# Minibinder mutations against SsrA-binding protein

The target is SsrA-binding protein from Alphaproteobacteria.

Target sequence: MRSLIKSGQVAVNRKARYEYSINDTIEAGIALTGAEVKSIRYGLVNITDGFVSADKDGNLILKNVVIQSLPTAAKIVHFDERRGRQLLLHNSQIRRLSGKLNEKGATIVPLKLYFNSRGLLKVLLGIGFGKTRTDKRQTIKKREWDREKARLIRGKKIK

Starting binder: MLEIKFLEKLEYGEDGDIIYGLYFYEIDGEDYDFYLFRSDEDKDIWIFYKYDPDNNKFYKIATFEGKPSKEELEEAVLKYLSQ

The predicted pose of the binder on its target:
Amino acid sequence: MRSLIKSGQVAVNRKARYEYSINDTIEAGIALTGAEVKSIRYGLVNITDGFVSADKDGNLILKNVVIQSLPTAAKIVHFDERRGRQLLLHNSQIRRLSGKLNEKGATIVPLKLYFNSRGLLKVLLGIGFGKTRTDKRQTIKKREWDREKARLIRGKKIK
Amino acid sequence: MLEIKFLEKLEYGEDGDIIYGLYFYEIDGEDYDFYLFRSDEDKDIWIFYKYDPDNNKFYKIATFEGKPSKEELEEAVLKYLSQ
Repeated sequence: MRSLIKSGQVAVNRKARYEYSINDTIEAGIALTGAEVKSIRYGLVNITDGFVSADKDGNLILKNVVIQSLPTAAKIVHFDERRGRQLLLHNSQIRRLSGKLNEKGATIVPLKLYFNSRGLLKVLLGIGFGKTRTDKRQTIKKREWDREKARLIRGKKIK
Repeated sequence: MLEIKFLEKLEYGEDGDIIYGLYFYEIDGEDYDFYLFRSDEDKDIWIFYKYDPDNNKFYKIATFEGKPSKEELEEAVLKYLSQ
């Protein structure tokens, strides 16, 4: 029997592409408790300050993601809103991301959190490097130019 | 009195996704979190885990040849609790 869970975006890290030059993305699962999943379904989650690190056993941990408890979860004595959460990935993906973390200046950050069409909670991870102030300025100028070009192309075709 | 309720199941991913299910049981007023993974090395093997969120640890409680039924998972939960 298939359980139908409406797919949908829960959280977006809107500043990530401004702060980092994102070169690659990968989808991962997250090890969660039932209480945490319920909170996420109500949008009680903030991924803006999240990042990925390896623990001593080589597992990849999503850190600095805040999941707020619901009032009905008050009986959960040890609900840690800021606990590190293990990422659920195939072994080959773990090796790839661990290699990326070893690159100087590299970072892995959550870009968005969503329920896929099968009802599984997924996080889209961005792999990249921090931007300088000059890099941010050039990115803004290019986006403005690209938007202007798109407007011009559409104008010619609407006729 | 020991009461076991199946509260929620997350949908499984298949066909190249990581296969997992999160099962919530309310047992004597406590919530328990279990995960079912399909082996990365042998696609005929499924492994059932108790999840410990405090340490980010998965403790194997049962292994199945082929995708287990709900009843087989519930039996594994009962066996785990009897220890």

Nothing here was assayed: all structures and effects on binding are model predictions.

## The Leu88 patch and its surroundings

The first candidate carries Ile18Phe and Phe58Leu, and predicted binding is weaker than for the starting design. In a binder loop, Phe18 rests against target Leu88, Leu89 and His90, as Ile18 did. On strand 5, Leu58 gives up the ring's contact with target Ala31 and only grazes Gln86 and Leu88. Binder Tyr35 gains contact with Ala31 and Leu88, but the smaller leucine may still leave this patch underfilled.

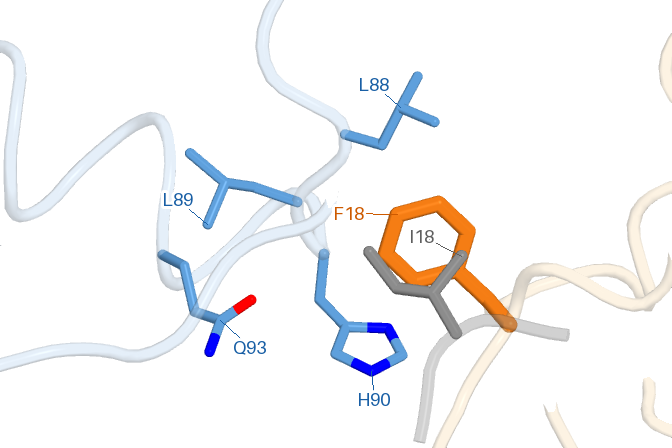
Ile18Phe beside target Leu88, Leu89 and His90, with the old side chain gray, the new one orange and target residues blue. Dashes in these pictures mark polar contacts in a single prediction; only those that persist from model to model count as bonds in the text.

Carrying Gly13Phe and Phe37Leu, the binder is predicted to bind about as well as before. Loop residue 13 trades a faint touch of target Arg118 and Leu120 for one of Lys122, while strand 3 residue 37 loses its hold on target Leu88. That contact may be dispensable, or the mutations may offset each other. Neither is kept.

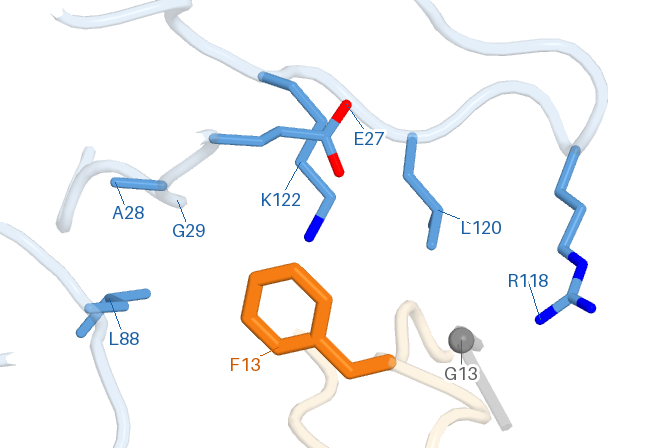
Gly13Phe near target Arg118, Leu120 and Lys122.

## The Gly34 helix and the neighboring faces

Phe24Tyr and Asp33Tyr in the binder greatly weaken predicted binding. On strand 2, Phe24 lay against target Thr33, Gly34 and Val37. On strand 3, Asp33 touched Thr33 and hydrogen-bonded to the Gly34 backbone. The candidate has no reliable placement, so its contacts are unknown. A carboxylate suits exposed backbone at the start of a helix, a role that bulky tyrosine would probably fill poorly.

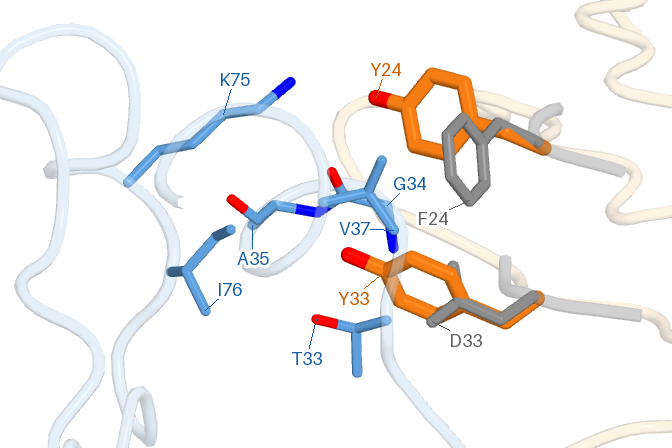
Phe24Tyr and Asp33Tyr laid onto the earlier design's pose, near target Thr33, Gly34 and Val37.

With Asp15Glu and Phe58Tyr, predicted affinity falls far below that of the best design so far. Loop residue Asp15 only brushed target Arg118, and Phe58 sat against target Ala31. No dependable complex emerges. The added hydroxyl may be awkward beside a nonpolar methyl group, although the longer acid could also contribute.

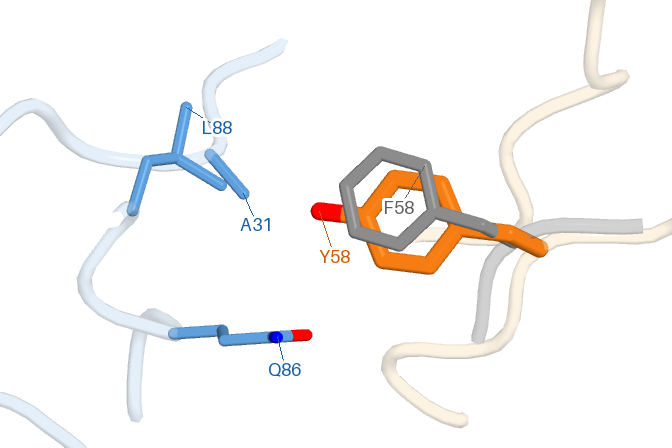
Phe58Tyr near target Ala31, Gln86 and Leu88.

The next candidate pairs Tyr12Ile with Phe58Tyr, and modelled binding is much weaker. Loop residue Tyr12 had only marginal contact with target Arg118 and Leu120, and again the binder cannot be placed with confidence. The recurrence casts suspicion on Tyr58, without clearing the loss of the ring at 12.

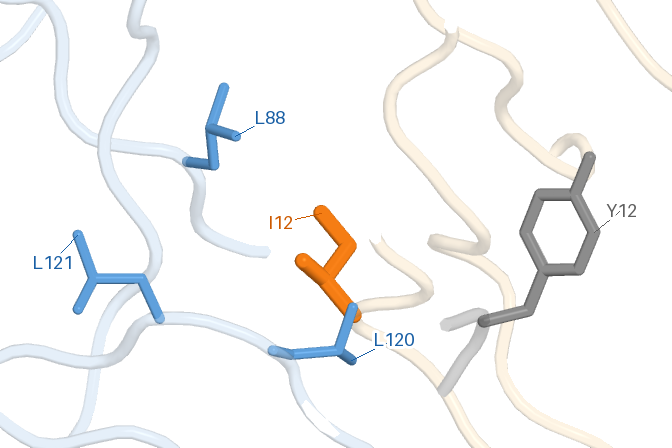
Tyr12Ile laid onto the earlier design's pose, near target Leu88, Leu120 and Leu121.

Carrying Phe24Tyr and Phe58Tyr, the binder forms a weaker predicted interaction than the best design so far. Tyr24 keeps target Gly34 but loses Thr33 and Val37. Tyr58 stays against target Ala31 and adds a hydrogen bond to Arg83. The binder shifts: its Tyr35 gains contact with target Leu32, while its Tyr51 moves onto Thr33, leaving Ala31 and Leu32 and losing its bond to the Ala31 backbone. The new polar contact apparently does not repay this rearrangement.

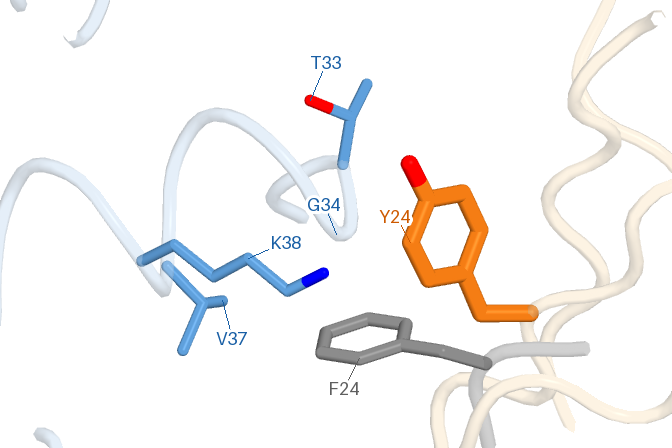
Phe24Tyr near target Thr33, Gly34, Val37 and Lys38.

Phe24His and Asp40Glu in the binder strengthen predicted binding. His24 retains only the Gly34 contact on the target. In a loop, Asp40 hydrogen-bonded to target His90, whereas the longer Glu40 lies against Asn91 and bonds to its side chain and backbone. Binder Asp17 also gains a hydrogen bond to His90. The extra reach plausibly explains the gain, though neither mutation is tested alone. Both are carried forward in the best design so far.

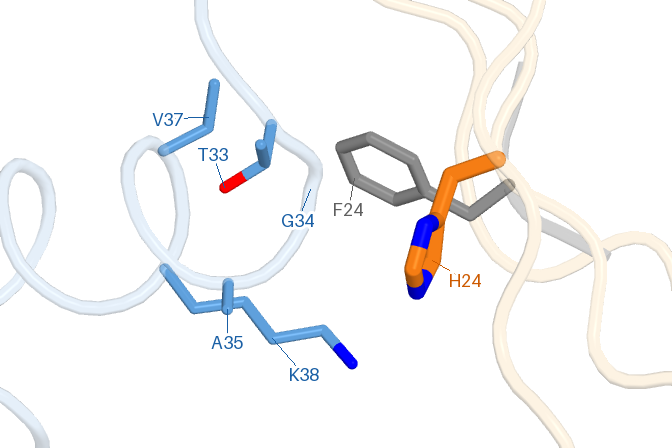
Phe24His near target Thr33, Gly34, Val37 and Lys38.

## Around Arg83 and the Ala31–Leu32 backbone

With Asn56Trp and Lys57Tyr on strand 5, predicted affinity drops sharply. Asn56 hydrogen-bonded to target Arg83 and the backbone of Gly84 and Gln86. Trp56 lies against Ile61, Gly84 and Gln86 but keeps only the Gly84 bond, and Tyr57 forfeits the salt bridge to target Asp57. The binder shifts, its Leu10 moving from target Val37 to Leu120 and its Asp17 losing the His90 bond. Aromatic bulk seems a poor substitute for these polar pairings.

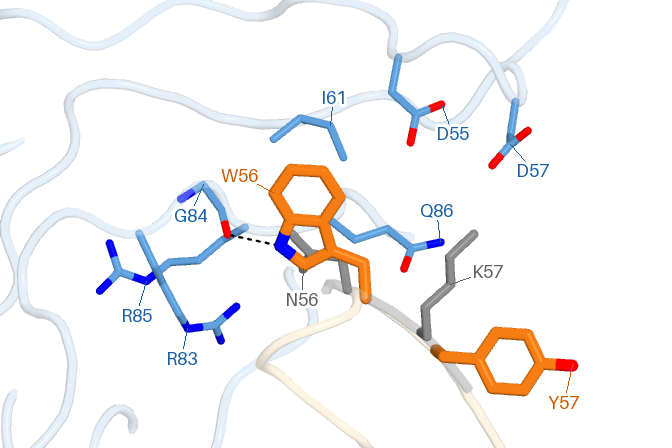
Asn56Trp and Lys57Tyr near target Asp57, Ile61, Arg83, Gly84 and Gln86.

The candidate with Gly13Lys and Tyr35Gln has much weaker predicted binding and no trustworthy placement. Gly13 only skimmed target Leu120 and Lys122, but Tyr35, on strand 3, touched target Ala31 and hydrogen-bonded to the Leu32 backbone. Flexible glutamine may be unable to do both jobs, and a lysine near target Lys122 could add repulsion.

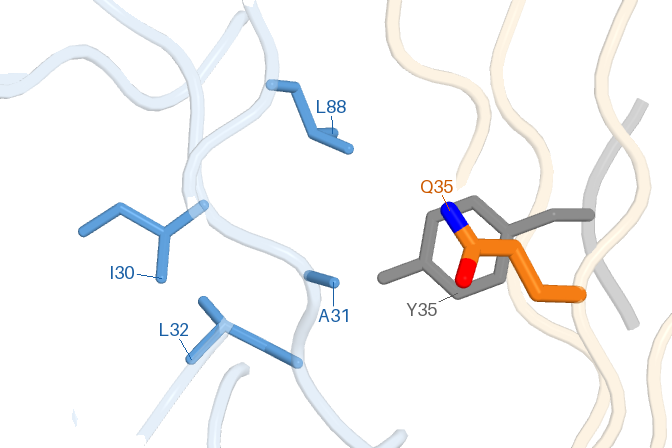
Tyr35Gln near target Ile30, Ala31, Leu32 and Leu88.

Carrying the loop mutations Asp17Leu and Pro53Glu, the binder is expected to bind far more weakly than the best design so far. Leu17 loses the contact and hydrogen bond with target His90, and binder Phe37 comes off target Leu88. Glu53 preserves proline's contacts with target Thr33 and Arg83, including the backbone hydrogen bond. The lost polar partner for His90 may matter, as may a floppier loop without proline.

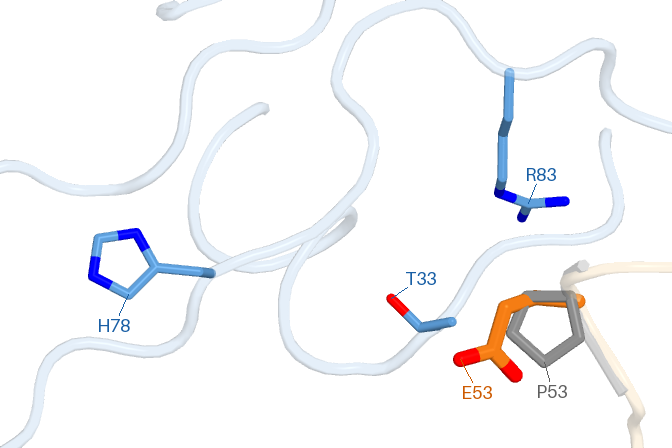
Pro53Glu near target Thr33, His78 and Arg83.

Leu7Met and Tyr35Phe in the binder weaken modelled binding. On strand 1, Met7 loses leucine's slight touch of target Lys38. Phe35 remains against target Ala31 but has no hydroxyl for the Leu32 backbone. That missing hydrogen bond is the likelier cause, suggesting that the ring alone is insufficient.

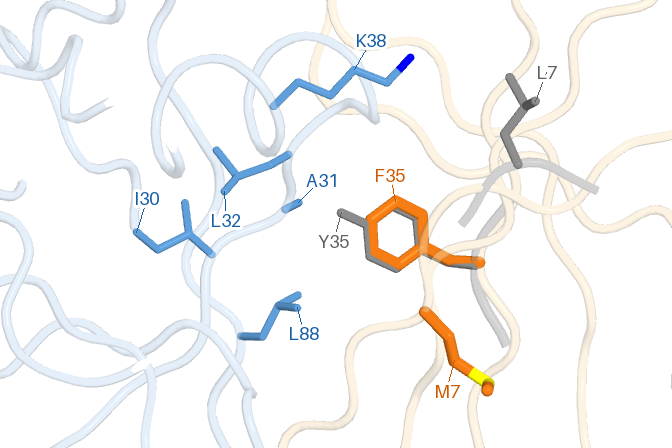
Tyr35Phe and Leu7Met near target Ala31, Leu32 and Lys38.

With His24Tyr and Phe58Leu, predicted affinity declines from the best design so far. Tyr24 adds target Lys38 to the Gly34 contact, while Leu58 again leaves Ala31 and only brushes Gln86 and Leu88. Binder Asp17 loses its bond to target His90. Both new residues appeared in earlier weaker candidates, so their effects cannot be separated.

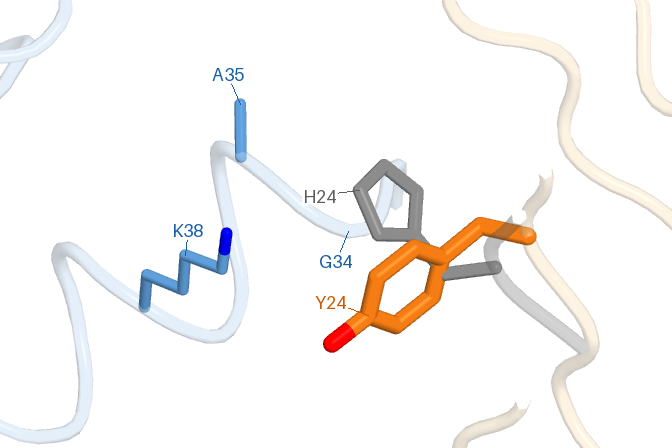
His24Tyr near target Gly34, Ala35 and Lys38.

For Tyr35Trp with Phe58Thr, the prediction is much weaker binding, with no reliable complex. Both original rings touched target Ala31. Tryptophan is larger and puts its hydrogen-bond donor elsewhere, while threonine is short and polar, so the pair probably fits this surface badly.

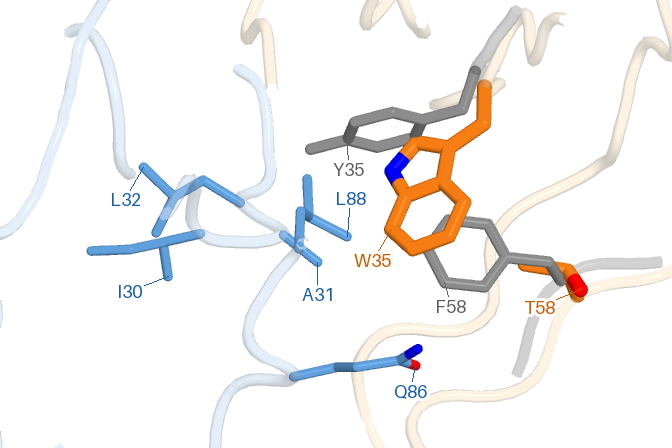
Tyr35Trp and Phe58Thr near target Ala31, Leu32, Gln86 and Leu88.

## The binder's first strand and adjoining loop

Carrying Leu7Thr and Tyr12Ala, the binder forms a far weaker predicted interaction. Thr7 no longer grazes target Lys38. Tyr12 lightly touched target Gly29, Leu88, Leu120 and Lys122, while Ala12 only brushes Leu120. The bond from binder Asp17 to target His90 also disappears. These modest changes do not readily explain so large a drop; the original side chains may help support the binder's own shape.

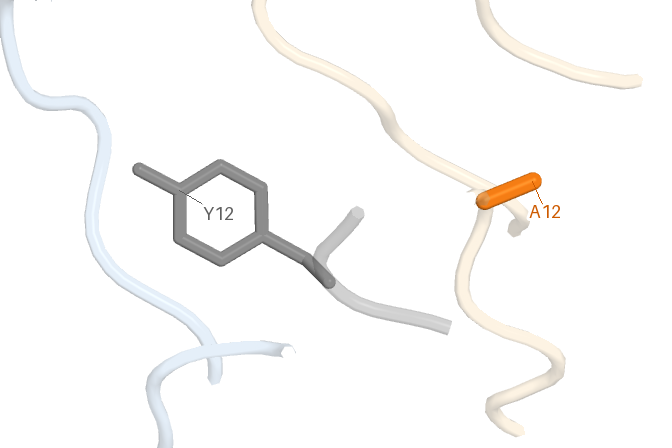
Tyr12Ala with the old binder laid onto the new pose and no target residue close enough to draw.

Glu14Thr and Ile18Leu in the binder strengthen predicted binding over the best design so far. Thr14 gives up a salt bridge to target Arg118, and the Asp17 side chain loses its bond to target His90. However, where Ile18 in that design touched only His90, Leu18 lies against target Leu88, Leu89 and His90 and bonds to His90 through its backbone. Leucine branches farther from the backbone, which may let the loop seat better, though the credit cannot be assigned to it alone. Both mutations are kept.

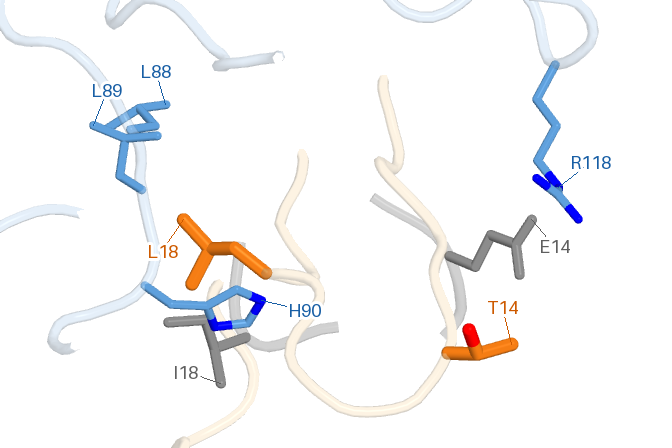
Ile18Leu and Glu14Thr near target Leu88, Leu89, His90 and Arg118.

## What the target wants

The best design overall carries Glu14Thr, Ile18Leu, Phe24His and Asp40Glu. It has a confidently modelled interface and is predicted to bind better than the start.

Final binder: MLEIKFLEKLEYGTDGDLIYGLYHYEIDGEDYDFYLFRSEEDKDIWIFYKYDPDNNKFYKIATFEGKPSKEELEEAVLKYLSQ

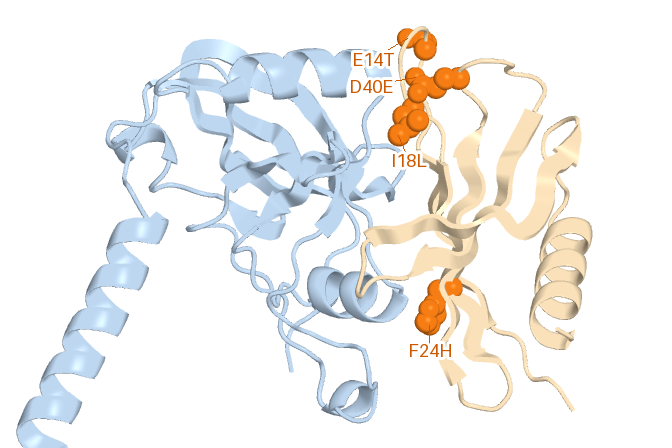
The final complex, with the target pale blue, the binder pale orange and side chains that differ from the start as orange spheres.

The predictions favor nonpolar cover for target Ala31 and Leu88, supplied by binder Leu18, Tyr20, Phe37 and Phe58. Of these, Phe37 appears replaceable, whereas every candidate with leucine, tyrosine or threonine at 58 fares worse.

They also favor precise hydrogen bonds to the target's backbone: from binder Tyr51 to Ala31, Tyr35 to Leu32, Asp33 to Gly34, and the small amide of Asn56 to Gly84 and Gln86. Binder Pro53 sits against target Thr33 and Arg83, and a positive Lys57 pairs with target Asp57. The longer acid Glu40 reaches target His90 and Asn91, the backbone at binder positions 17 and 18 bonds to His90, and the compact ring of His24 meets Gly34.

The predictions argue against tyrosine at binder position 24, replacing Tyr35 or Tyr12, aromatic bulk at 33, 56 and 57, and combining Leu17 with Glu53. Because mutations always come in pairs, each single-position preference remains an inference.